Scientist: The target is an acylphosphatase from Neoptera, and the binder is a 94-residue minibinder.

Target sequence: MFRRNPEKKWWSSFTTVSAMTAKAVDFEVFGKVQGVFFRKHTKEQAEKLGLRGWCKNTAQGTVLGHMQGPDDKIESMMLWLKTKGSPASKIEKCEFRNQAELTDYTFVDFNIRKD

Starting binder: SRTYRLPVLLEQSPESPLYIYGRFDADTMTITGLRVSSARLKLKDGRIVKVHSAKAKRIDFDEENKILYVRFDFYNSNDELLDRKGLRIDLTNQ

Predicted structure:
Amino acid sequence: MFRRNPEKKWWSSFTTVSAMTAKAVDFEVFGKVQGVFFRKHTKEQAEKLGLRGWCKNTAQGTVLGHMQGPDDKIESMMLWLKTKGSPASKIEKCEFRNQAELTDYTFVDFNIRKD
Amino acid sequence: SRTYRLPVLLEQSPESPLYIYGRFDADTMTITGLRVSSARLKLKDGRIVKVHSAKAKRIDFDEENKILYVRFDFYNSNDELLDRKGLRIDLTNQ
Repeated sequence: MFRRNPEKKWWSSFTTVSAMTAKAVDFEVFGKVQGVFFRKHTKEQAEKLGLRGWCKNTAQGTVLGHMQGPDDKIESMMLWLKTKGSPASKIEKCEFRNQAELTDYTFVDFNIRKD
Repeated sequence: SRTYRLPVLLEQSPESPLYIYGRFDADTMTITGLRVSSARLKLKDGRIVKVHSAKAKRIDFDEENKILYVRFDFYNSNDELLDRKGLRIDLTNQ
């Protein structure tokens, strides 16, 4: 009964979209990346791309984080972390670890972590 | 099992992306964990507004073709209805 003919008129004007595949990745950014608003810009860029996760400064002078989202948006963010960052930053390298297909989202937003 | 993952992107313009996340359960015909992200809508009058939440008001599922039909209602942070959208969601990647 509930398996309806796809020609039913309540669907006729629907926008077609495809469910996206998603992934999670950890990142660590090296260079002049602390004291230059890097975390603030990372949060803003992640939010623009619809990504979830966190970032923080480390005692070793890097920015460490985790991000989750659609595959193409993760790729866009990875490029941004490697090549752009905040206006005052100088990125020397960016490492990505633990890249995995995501079956469930474990974060609801993107936040700068305490510490 | 017979569960399917969102996200999907409704992008009316580059300035109005709306990501919809959740998990569709074909056995109960429900979406759980329904959330929005980077969530803007362009209204008929041209305004772009922030979306705080969504509710799935009607669901049909074409299981043979893995096509999910959902009518979503979108709300602002004051729980006021902003707009309704019907999405035909292709789940064949799962």

Where do they meet?

Colleague: The binder pairs with a strand near the target's N-terminus, around Thr15 to Met20. It also reaches target Trp10, a loop bearing Gly50 and Arg52, and another around Tyr105. All structures and outcomes here are computed, not measured.

Scientist: Each variant alters the best design so far. What do binder substitutions Leu10Tyr, Asp60Glu and Leu87Ser do?

Colleague: Both leucines graze the target's strand, while Asp60 rests against target Trp10 and Trp11. The variant ranks worse and is dropped. Its placement is uncertain, so contacts cannot explain why.

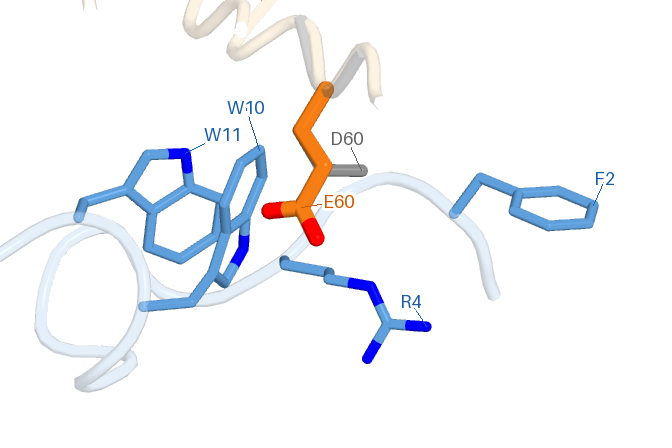
Asp60Glu, overlaid on the earlier pose near target Trp10 and Trp11, with the old side chain gray, the new one orange and target residues blue. In every panel, a dashed line is a polar contact in that particular model; the description keeps to bonds found in a majority of the models.

Scientist: How about Leu9Glu, Arg35Ser and Arg88Glu?

Colleague: Leu9 brushes target Val17 and Met20, Arg35 brushes target Arg52, and Arg88 pairs with the target's backbone while touching its Thr16. This ranks better, and all three are kept. Glu9 forms a salt bridge with target Lys73, Ser35 hydrogen-bonds to Arg52, and Glu88 retains the pairing. A better charge match may help, though no substitution is isolated.

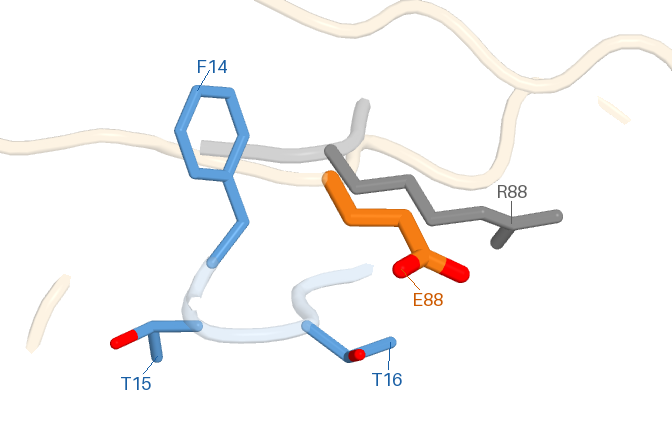
Arg88Glu beside target Phe14, Thr15 and Thr16.

Scientist: And Val8Leu, Arg58Val and Leu87Asn?

Colleague: Val8 contacts target Val17 and Ala19, Arg58 lies against target Trp10, and Leu87 against target Thr15. The variant ranks far lower and is discarded. Without a reliable pose, the cause stays open.

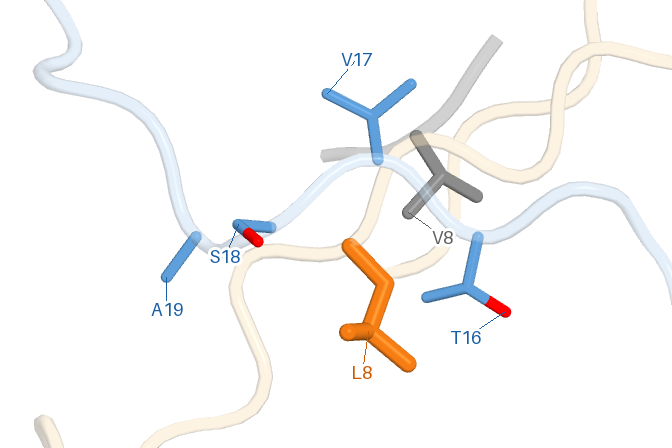
Val8Leu near target Val17 and Ala19.

Scientist: What happens with Val8Ile, Ser37Leu and Glu88Arg?

Colleague: Val8 and Glu88 lie along the target's strand, and Ser37 touches target Gly50 and hydrogen-bonds to its Arg52. The set is predicted to diminish binding and is left behind. Ile8 keeps the same partners. Leu37 touches more of the target but cannot make serine's side-chain bond, which may be the cost, as may the restored positive charge at binder position 88.

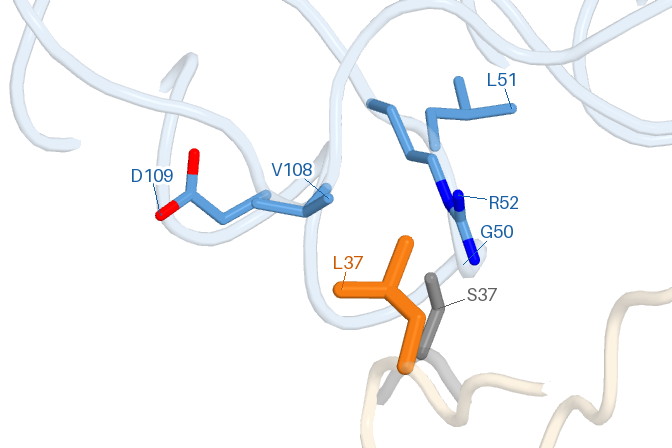
Ser37Leu among target Gly50, Leu51, Arg52 and Asp109.

Scientist: Tyr69Ala with Leu91Arg?

Colleague: Tyr69 nestles against target Trp10, Trp11 and Phe14, while Leu91 just reaches target Ala19. The pair ranks worse and is not kept. Neither new residue holds a steady contact. Alanine probably leaves that aromatic patch uncovered, though the arginine may contribute.

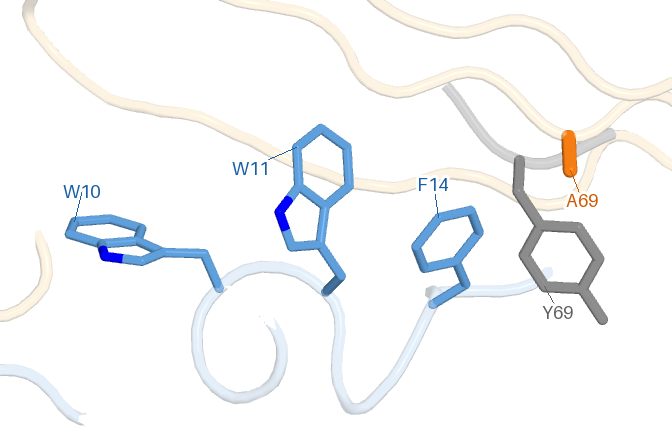
Tyr69Ala facing target Trp10, Trp11 and Phe14.

Scientist: What about Asp60Ala and Leu87His?

Colleague: Asp60 touches target Trp10, and Leu87 target Thr15. This ranks far worse and is dropped, with no dependable pose to interpret. Every variant replacing Leu87 has fared poorly, but always alongside other substitutions.

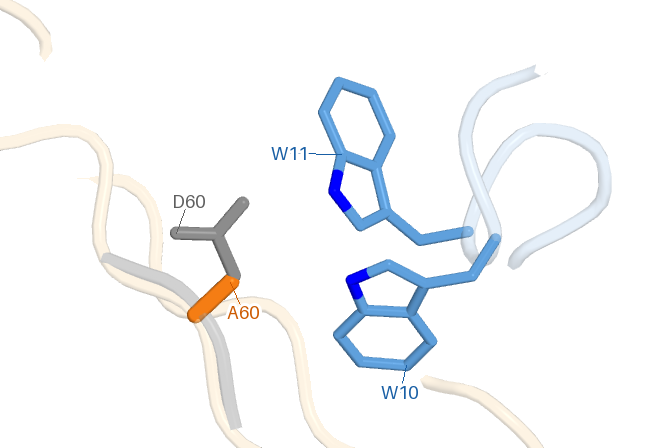
Asp60Ala, overlaid on the earlier pose beside target Trp10 and Trp11.

Scientist: How do Pro7Ser and Tyr19Phe fare?

Colleague: Pro7, in the first strand, shares a backbone hydrogen bond with target Met20 and contacts its Pro70 and Tyr105. Tyr19, in the second, lies against target Leu49, Gly50 and Lys73. The variant ranks higher, and both carry forward. Ser7 keeps the backbone bond and adds a hydrogen bond to Tyr105, while Phe19 preserves the ring's contacts. The added bond is a plausible reason, but the two effects cannot be separated.

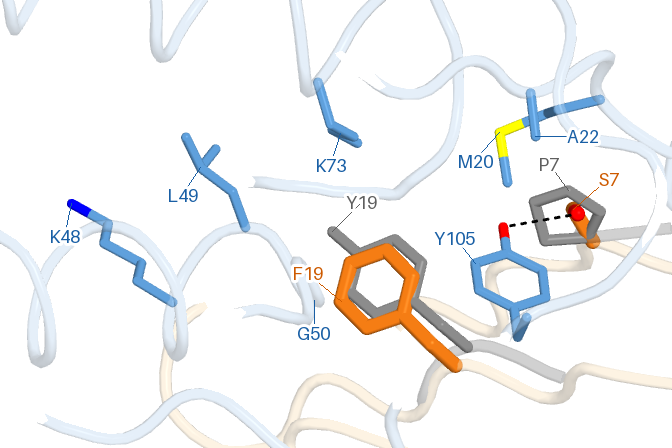
Pro7Ser and Tyr19Phe with target Met20, Leu49, Gly50, Lys73 and Tyr105.

Scientist: And Glu9Ile, Phe19Tyr and Arg71Tyr?

Colleague: Glu9 has its salt bridge to target Lys73, Phe19 covers target Leu49 and Gly50, and Arg71 skims target Trp10 and Phe14. The ranking is about the same, so none is adopted. Ile9 contacts target Met20 and Lys73, Tyr19 bonds to the backbone of target Lys48 and Leu49, and Tyr71 settles against Trp10 and Phe14. These gains may merely offset losses such as the salt bridge.

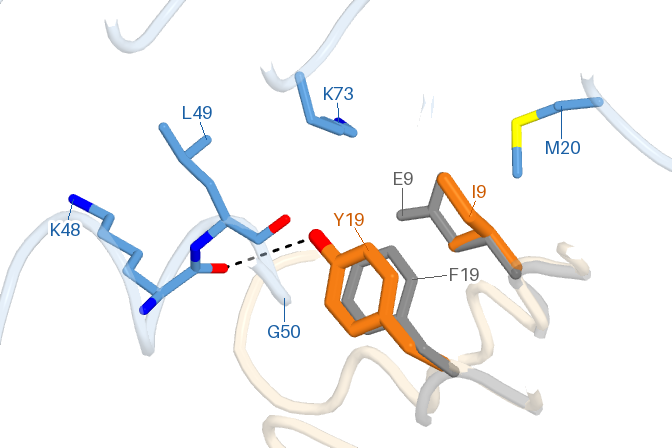
Phe19Tyr and Glu9Ile near target Met20, Lys48, Leu49 and Lys73.

Scientist: What does Ser38Pro do alone?

Colleague: Ser38, in a binder loop, hydrogen-bonds to the backbone of target Glu47. Proline is expected to hurt, so serine stays. Pro38 hardly reaches Glu47, and binder Val36 loses its backbone bond to target Arg52. Proline cannot donate a hydrogen bond, and its rigid ring probably disturbs its neighbours too.

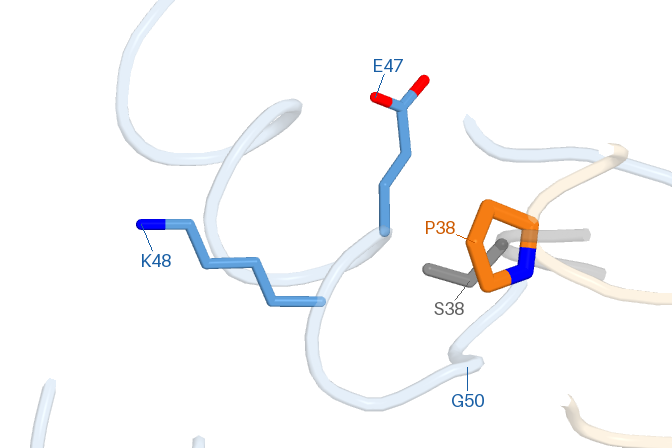
Ser38Pro next to target Glu47, Lys48 and Gly50.

Scientist: And Arg5Leu?

Colleague: Arg5, in the first strand, makes a salt bridge with target Glu101 and bonds to the backbone of target Leu102. The substitution ranks far better and joins the best design so far. Leu5 lies against target Leu102 and Tyr105. Covering these largely nonpolar side chains is probably worth more than polar links that must compete with water.

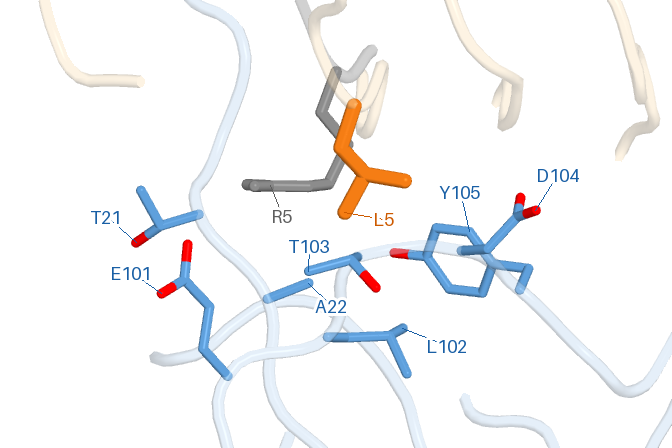
Arg5Leu by target Glu101, Leu102 and Tyr105.

Scientist: What comes of Tyr21Gln with Arg84Lys?

Colleague: Tyr21 bonds to the backbone of target Gly50 and fits against its Arg52, Pro70 and Tyr105. Arg84 has no lasting target contact. The pair ranks far lower and is rejected. Gln21 hydrogen-bonds to Gly50, Arg52 and Tyr105 but leaves Pro70, and Lys84 stays unengaged. Binder Arg23, Val36 and Ser37 lose hydrogen bonds, suggesting that the ring helps organize its surroundings.

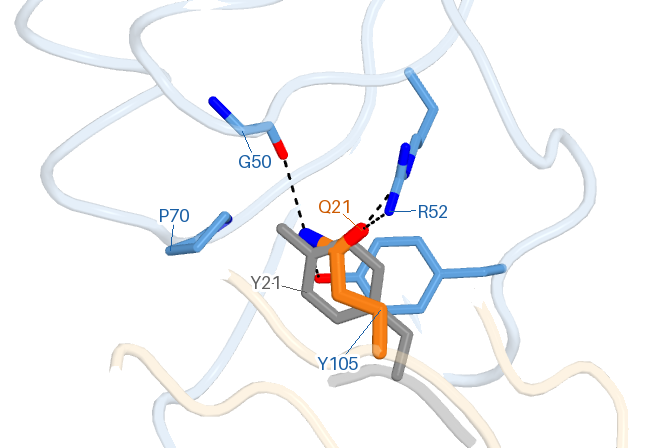
Tyr21Gln among target Gly50, Arg52, Pro70 and Tyr105.

Scientist: Arg23Leu and Arg58Met?

Colleague: Arg23 bonds to the backbone of target Thr103 and touches its Asp104, while Arg58 leans on target Trp10. The ranking is essentially unchanged, and both arginines stay. Leu23 makes only glancing contact, and Met58 still meets Trp10. Neither positive charge seems essential, unless opposing effects cancel.

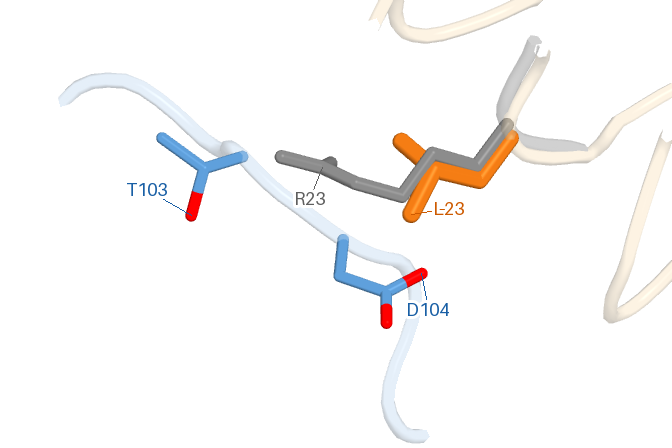
Arg23Leu beside target Thr103 and Asp104.

Scientist: What about Tyr21Gln by itself?

Colleague: The tyrosine again starts among target Gly50, Arg52, Pro70 and Tyr105. Glutamine ranks worse and is not kept. Despite its new hydrogen bonds, the Pro70 contact goes, as do the bonds from binder Val36 and Ser37 to Arg52. The ring's shape likely matters more than extra polar links. The steeper fall with Arg84Lys has no clear explanation in that residue's contacts.

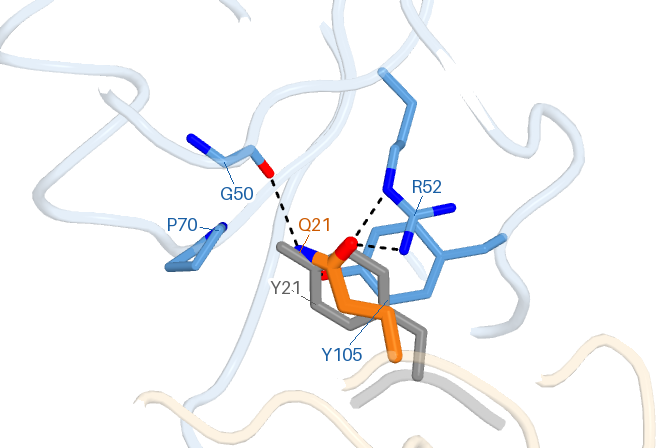
Tyr21Gln alone, with target Gly50, Arg52, Pro70 and Tyr105.

Scientist: And Tyr21Trp, Lys85Glu and Leu91Phe?

Colleague: Tyr21 occupies that same niche, Lys85 has no stable partner on the target, and Leu91 grazes target Ala19. This ranks lower and is set aside. Phe91 rests on Ala19 and Glu85 skims target Thr15, but Trp21 lacks the Gly50 bond and Pro70 contact, and the neighbouring bonds to Arg52 vanish again. Tryptophan may be too bulky, though it is not isolated here.

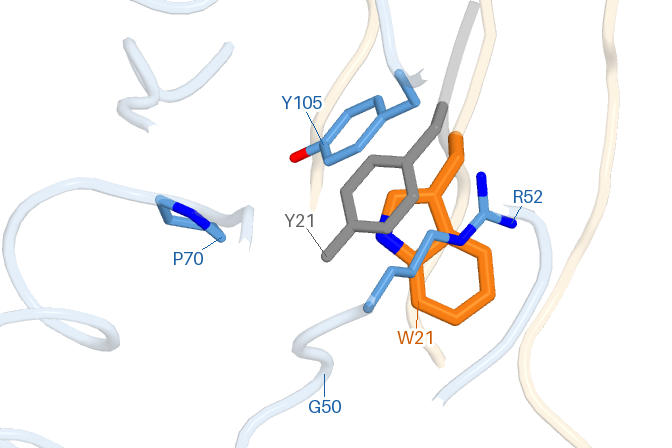
Tyr21Trp amid target Gly50, Arg52, Pro70 and Tyr105.

Scientist: How does Ile89Gln do?

Colleague: Ile89, on the binder strand that pairs with the target, contacts target Val17 and Ala19. The substitution is predicted to diminish binding, so isoleucine remains. Gln89 reaches only Val17, and binder Asp90 loses contact with target Ser18. A polar amide probably suits this hydrophobic face poorly.

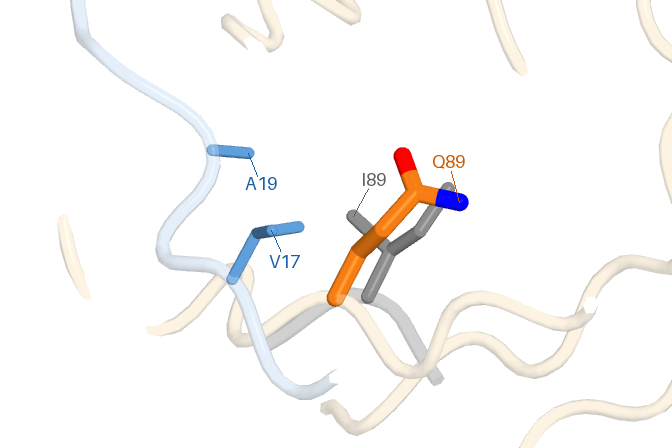
Ile89Gln opposite target Val17 and Ala19.

Scientist: And Ser7Asn?

Colleague: Ser7 touches and hydrogen-bonds to target Met20 and Tyr105. Asparagine ranks far worse, and serine is retained. Asn7 keeps those bonds and adds another to Met20's backbone, but no longer fits closely against that residue, and binder Leu5 loses Tyr105. The larger side chain may disrupt the hydrophobic contact next door.

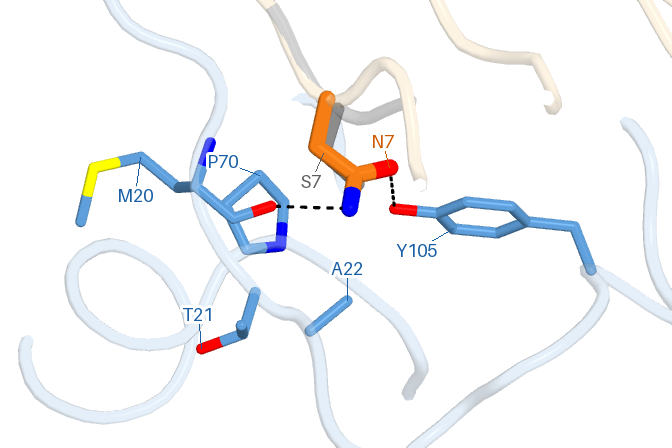
Ser7Asn near target Met20, Pro70 and Tyr105.

Scientist: What of Arg23Asp with Leu91Arg?

Colleague: Arg23 meets target Thr103 and Asp104, and Leu91 lightly touches target Ala19. The variant ranks far lower and is discarded. No trustworthy pose emerges. Repulsion between Asp23 and Asp104 is conceivable, since neutral leucine seems tolerated there, but Leu91Arg also appears in another lower-ranking variant.

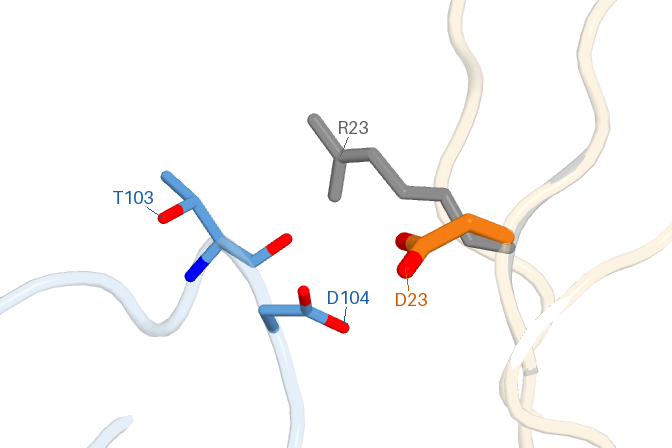
Arg23Asp, overlaid on the earlier pose by target Thr103 and Asp104.

Scientist: And Ser37Thr, Asp60Asn and Phe61Val?

Colleague: Ser37 bonds to target Arg52, Asp60 contacts target Phe2 and Trp10, and Phe61 brushes Phe2. Together the substitutions are expected to hurt and are not kept. Thr37 preserves the bond and adds contact with target Gly50, whereas Asn60 and Val61 hold no steady contact. The cost may therefore lie at the aromatic patch.

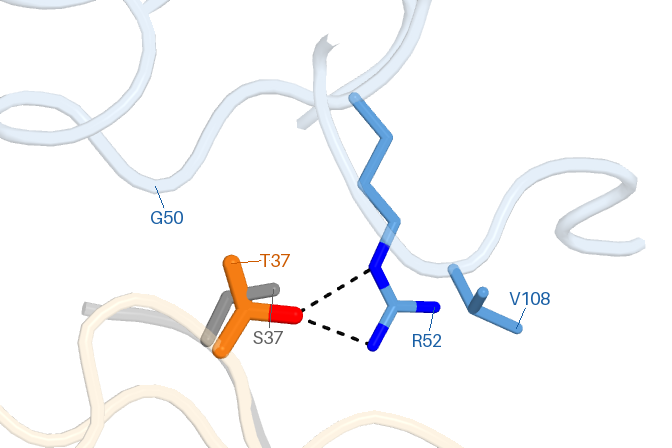
Ser37Thr beside target Gly50, Arg52 and Val108.

Scientist: Which design is best overall?

Colleague: The one carrying Arg5Leu, Pro7Ser, Leu9Glu, Tyr19Phe, Arg35Ser and Arg88Glu. It ranks far better than the start, with a confidently predicted interface.

Final binder: SRTYLLSVELEQSPESPLFIYGRFDADTMTITGLSVSSARLKLKDGRIVKVHSAKAKRIDFDEENKILYVRFDFYNSNDELLDRKGLEIDLTNQ

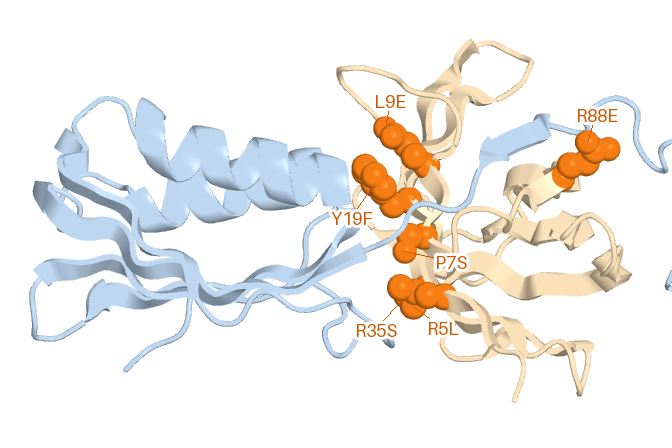
The final complex, with the target pale blue, the binder pale orange and side chains that differ from the start as orange spheres.

Scientist: So what does this target want from a binder?

Colleague: The predictions favor backbone pairing from binder Gly86, Glu88 and Asp90 to target Thr15, Val17 and Ala19, backed by hydrophobic Ile89. Around target Tyr105 they favor nonpolar Leu5, small polar Ser7, and Tyr21, whose hydroxyl can reach target Gly50. Binder Ser38 supplies a hydrogen bond to target Glu47.

Grouped substitutions give weaker support to acidic Glu9 and aromatic Phe19 near target Lys73, serines at binder positions 35 and 37 facing target Arg52, and keeping binder Asp60, Tyr69 and Leu87.

The predictions argue against asparagine at binder position 7, glutamine at 21 or 89, proline at 38 and, less certainly, tryptophan at 21, aspartate at 23 or arginine at 91. Above all, they favor snug contact around target Tyr105 over extra hydrogen bonds that disturb it.